A binder to the face of a β-sheet must hold on to a fairly flat surface where oily side chains alternate with charged and polar ones, and any polar group it covers needs a partner to replace water. This was the problem posed by a site, made mostly of strands, on a PaaI family thioesterase from Bacillaceae.

Target sequence: MDLIDVANLPIELKEIVEEYRKGSHWQHMNFEVQSINKGFVSLKLTNREEFNNIKGTIHGGILAALLDTTMGMTARTMLKGSPVTIQLNIQYVKPVINETIFSKSKMINISRQVCFLEGQIFDEADNLIAFATGSFKVS

The starting binder was a nanobody (VHH) of 114 residues: QVQLVETGGGLVQPGGSLRLSCTASGFTLSDYNVTWYRQAPGKQRELVAVIAKKDGITNYTDSVRGRFTISRDNTKNMVYLQMNSLKPEDTAVYYCNVLEVPSWGQGTQVTVSS

Every structure and every effect on binding described here was computed, not measured. Residues are numbered sequentially along each chain, not by an antibody scheme. Each candidate was made from the best design so far, called the parent sequence, and compared with it.

The first candidate, L99F in CDR3, was neither a gain nor a loss in predicted binding. Leucine lay against target F40, K104, S105, K106, E118 and Q120. Phenylalanine kept these neighbours and added a backbone hydrogen bond to K106, but binder Y37 and V50 lost their packing against target E118 and F131, respectively. The changes may have cancelled, and leucine was retained.

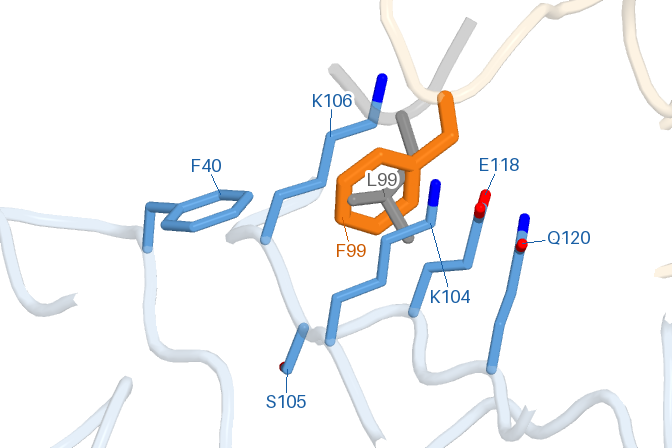
L99F, with the old side chain in gray, the new one in orange, and target F40, K104, S105, K106, E118 and Q120 in blue. Each close-up shows one of several predicted models, with close polar atoms joined by dashes; a bond that most other predictions lack is treated as absent in the text.

The E100W variant was predicted to be a far weaker binder than the parent sequence. This CDR3 glutamate had rested against target K104 and formed a salt bridge with it. Tryptophan offered bulk but no charge, and the binder could not be placed reliably.

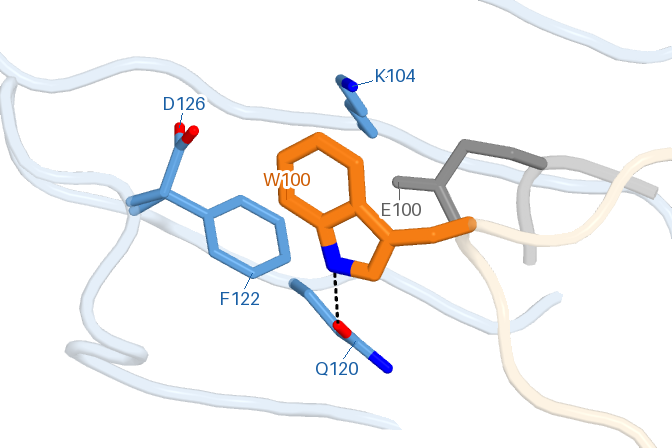
E100W beside target K104, Q120, F122 and D126.

For E100Q, the computed verdict was much poorer binding. Glutamine has nearly the shape of glutamate but cannot form the salt bridge to target K104, and again no dependable complex emerged. The charge itself therefore seemed to matter.

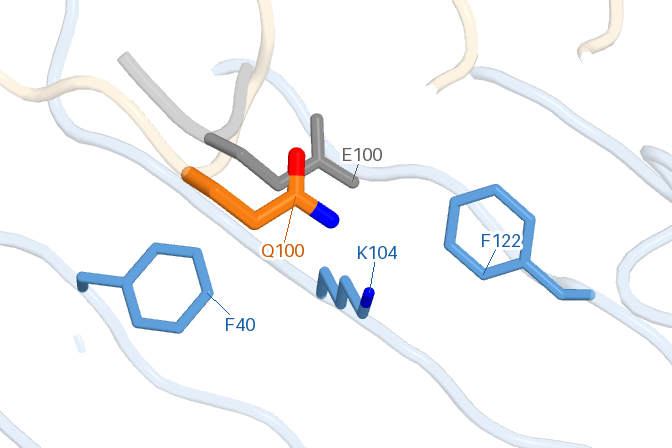
E100Q beside target F40, K104 and F122.

When introduced into the binder, L99Y greatly impaired predicted binding. The contacts of leucine around target K106 and E118 gave way to an uncertain placement. Since phenylalanine had been tolerated, the added hydroxyl was the likely liability, perhaps lacking room or a partner.

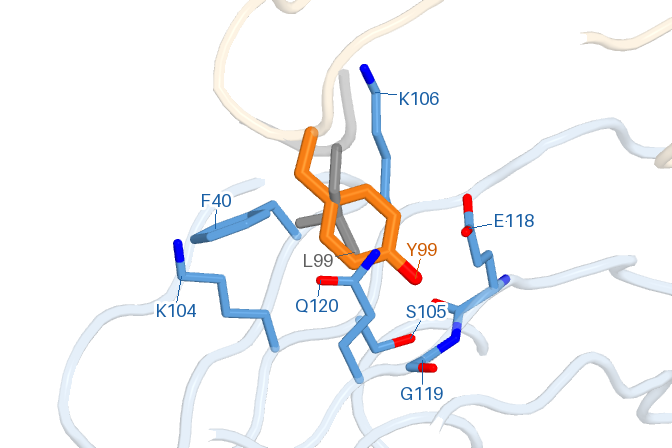
L99Y among target F40, K104, K106, E118 and Q120.

I57Y, in CDR2, could be called a winner by a wide margin in modelled binding. Isoleucine had touched target V93, whereas tyrosine reached both V93 and L128, suggesting that its ring bridged these hydrophobic loop residues. Elsewhere, binder L47 gained contact with target T133, while binder Y37 and K54 stopped packing against target E118 and D126. This candidate became the parent sequence.

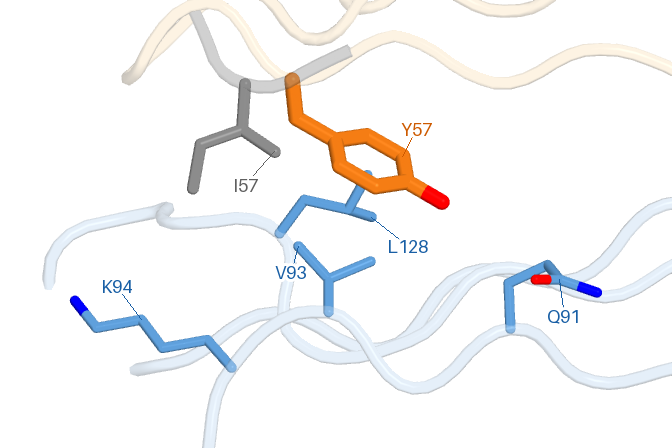
I57Y beside target Q91, V93, K94 and L128.

The prediction for L99W was severely impaired binding. No credible complex was obtained, possibly because the indole was too large for the space leucine had occupied between target K104, K106, E118 and Q120.

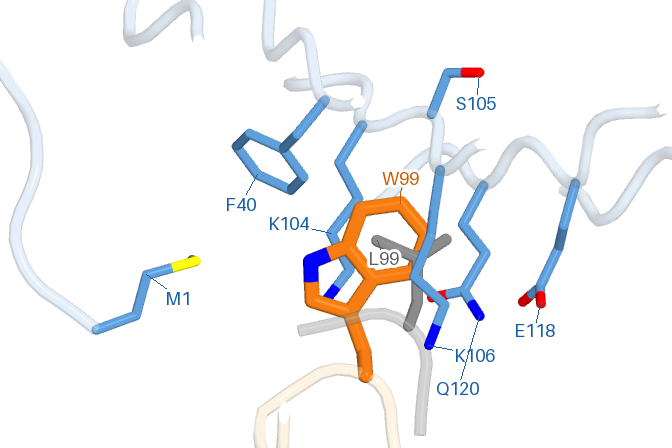
L99W among target F40, K104, K106, E118 and Q120.

In terms of predicted binding, A52V in CDR2 was a long step backward. Valine touched target L128 as alanine had, but binder Y57 lost its hold on that leucine, and binder V50 parted from target F131. The branched side chain probably crowded out better contacts.

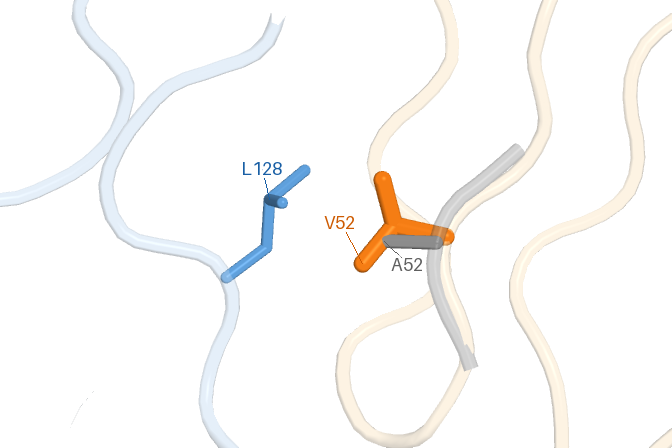
A52V beside target L128.

The P102F variant was expected to bind far more weakly than the parent sequence. This CDR3 proline had only grazed target K106. Phenylalanine settled against target F40, K104, S105, K106, E118, G119 and Q120, largely the patch that binder L99 had covered, and the nanobody docked differently. The new contacts apparently came at the expense of a better overall arrangement.

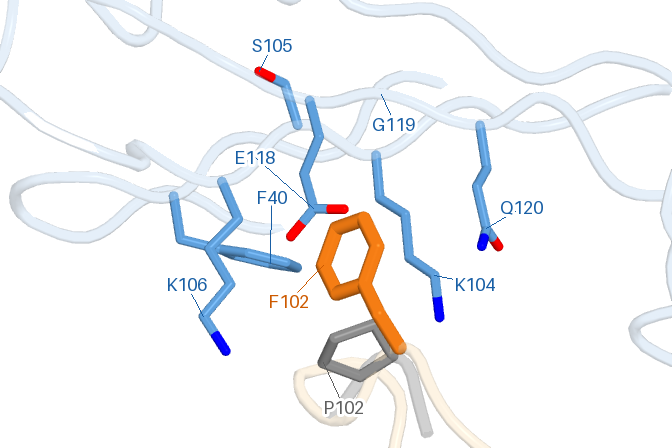
P102F near target F40, K104, K106, E118 and Q120, with the old binder laid onto the new pose.

The verdict on E100I was a steep fall in computed binding. Isoleucine could in principle lie along the hydrocarbon part of target K104, but it could not replace the salt bridge, and the position of the binder became uncertain.

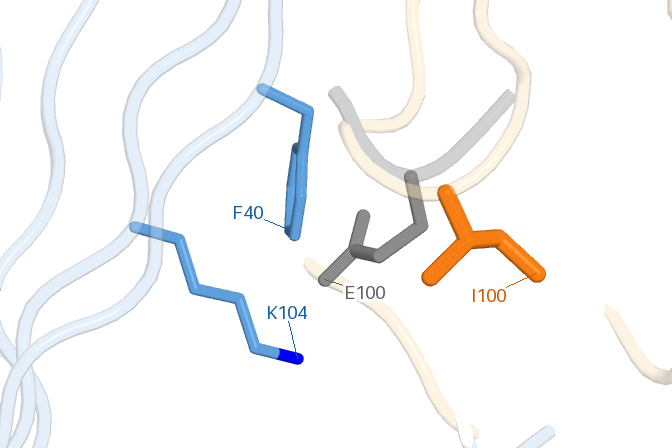
E100I beside target F40 and K104.

Introducing P102W sharply reduced predicted binding. In place of proline's glancing contact with target K106, tryptophan took up the same patch as phenylalanine had, again in an altered binding mode. Both results suggested that a large ring here competed for the site of binder L99.

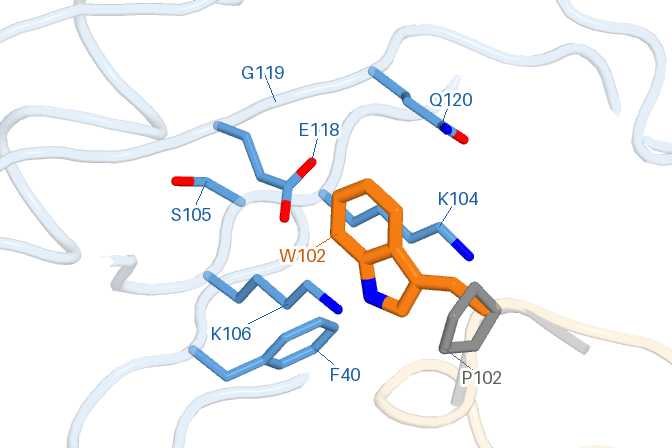
P102W near target F40, K104, K106, E118 and Q120, with the old binder superimposed on the new pose.

L99I counted as a winner for modelled binding. Isoleucine gave up target F40 and reached G119, while keeping K104, S105, K106, E118 and Q120. Lysine, glutamate and glutamine have hydrocarbon stems that can cradle a nonpolar group, and moving the branch closer to the backbone may have improved the fit among them. The parent sequence now carried I57Y/L99I.

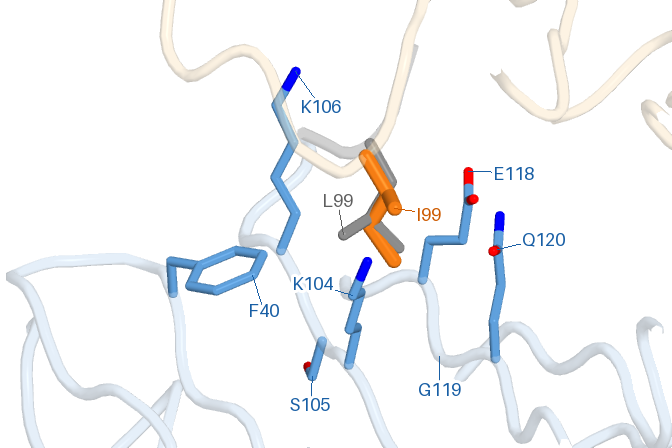
L99I among target F40, K104, K106, E118, G119 and Q120.

For V101F in CDR3, the calculation returned impaired binding. Valine had engaged target K106 through a backbone hydrogen bond, which phenylalanine preserved. The contacts did not explain the loss.

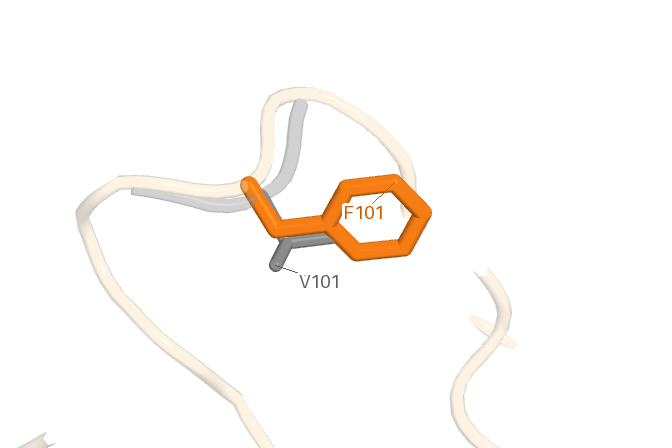
V101F, with no target residue close enough to be drawn.

In predicted binding, A52L was a major setback. Contact with target L128 persisted, and binder S103 and W104 gained hydrogen bonds to target K106 and M107. However, binder N33 lost its hydrogen bond to target Q120, and binder L47 and V50 came away from target T133 and F131. As with valine, extra bulk appeared to disturb the surrounding interface.

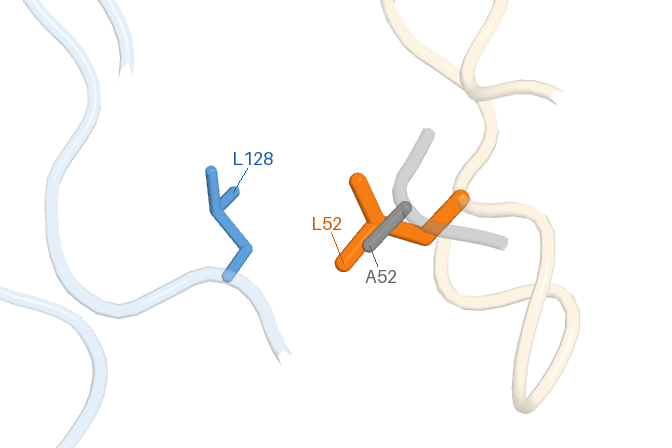
A52L beside target L128.

The V98L variant, edited in CDR3, was modelled as a much weaker binder. Its backbone still bonded to target K106, and binder L47 and K54 gained contacts with target E118 and N127. Against this, binder N97 lost its hydrogen bond to K106, and binder T35 and Y57 separated from target F131 and L128. The longer side chain may have shifted how the loop was seated.

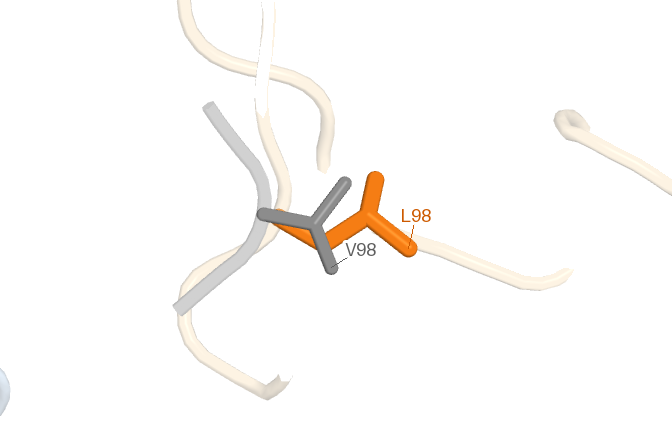
V98L, with no target residue near enough to appear.

The verdict on S103N was that predicted binding held about steady. This CDR3 serine had merely brushed target K106, and asparagine made no lasting contact, so little seemed to be at stake. Serine was retained.

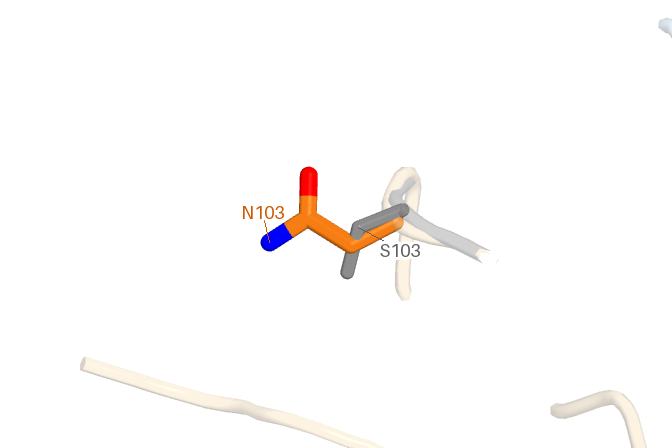
S103N, with no target residue within drawing range.

Placed in the parent sequence, V101Y greatly weakened computed binding. The backbone hydrogen bond to target K106 survived, and binder L47 and K54 gained packing against target E118 and D126. Yet binder N59 and N97 lost hydrogen bonds to target Q91 and K106, and binder T35 left target F131. With phenylalanine also unfavorable, an aromatic ring here perhaps acted indirectly, through the shape of the loop.

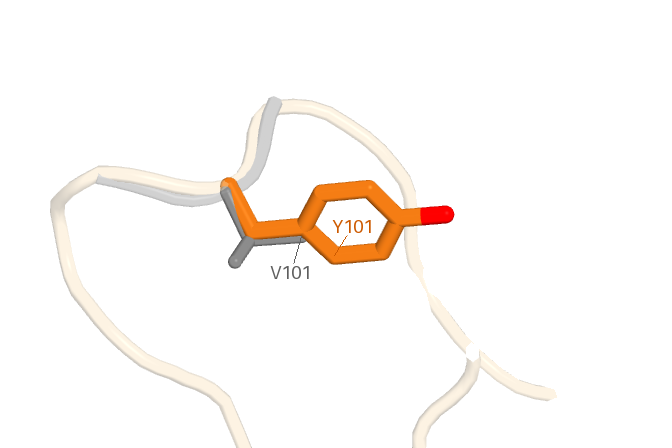
V101Y, with no target residue close enough to be shown.

The prediction for I99S was a large loss of binding. Serine presumably was too small and polar to replace the packing of isoleucine between target K104, K106, E118 and Q120, and no trustworthy placement was found.

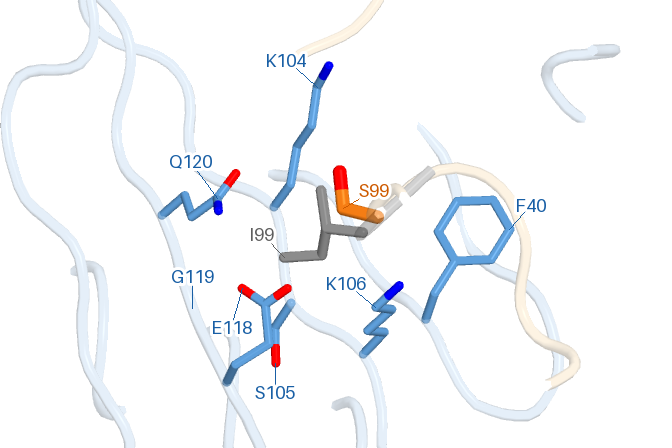
I99S among target F40, K104, K106, E118 and Q120.

The best design carried I57Y/L99I. Its interface was modelled with confidence, and it was predicted to bind far better than the starting nanobody.

Final sequence: QVQLVETGGGLVQPGGSLRLSCTASGFTLSDYNVTWYRQAPGKQRELVAVIAKKDGYTNYTDSVRGRFTISRDNTKNMVYLQMNSLKPEDTAVYYCNVIEVPSWGQGTQVTVSS

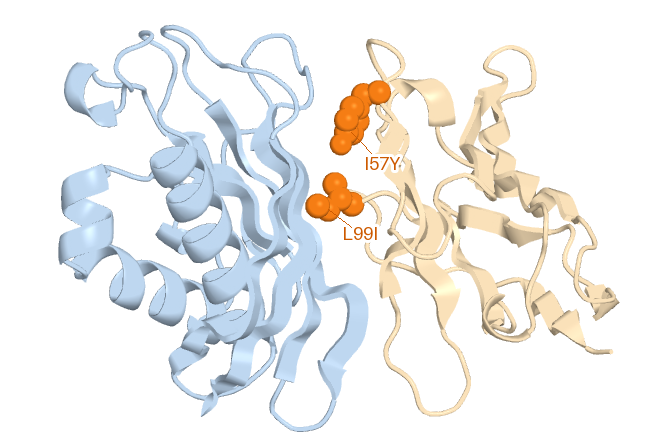
The final complex, with the target in pale blue, the binder in pale orange, and the I57Y/L99I side chains as orange spheres.

Against this target, the predictions favored a nonpolar side chain of moderate size at binder position 99, with isoleucine the best of those tried, next to a glutamate at 100 paired with target K104. In CDR2 they favored tyrosine at 57, spanning target V93 and L128, and a small alanine at 52. The best design also kept valines at 98 and 101, whose backbones bonded to target K106. Unedited positions completed the modelled interface: binder T35, L47 and V50 covered target F131, binder Y37 and N97 hydrogen-bonded to target E118, and binder K53 paired with target D126.

The predictions disfavored removing the charge at binder position 100, placing tyrosine, tryptophan or serine at 99, enlarging 52 or 98, and putting aromatic rings at 101 or 102. Added bulk was favored only where it reached a nearby hydrophobic surface and left the rest of the interface largely in place.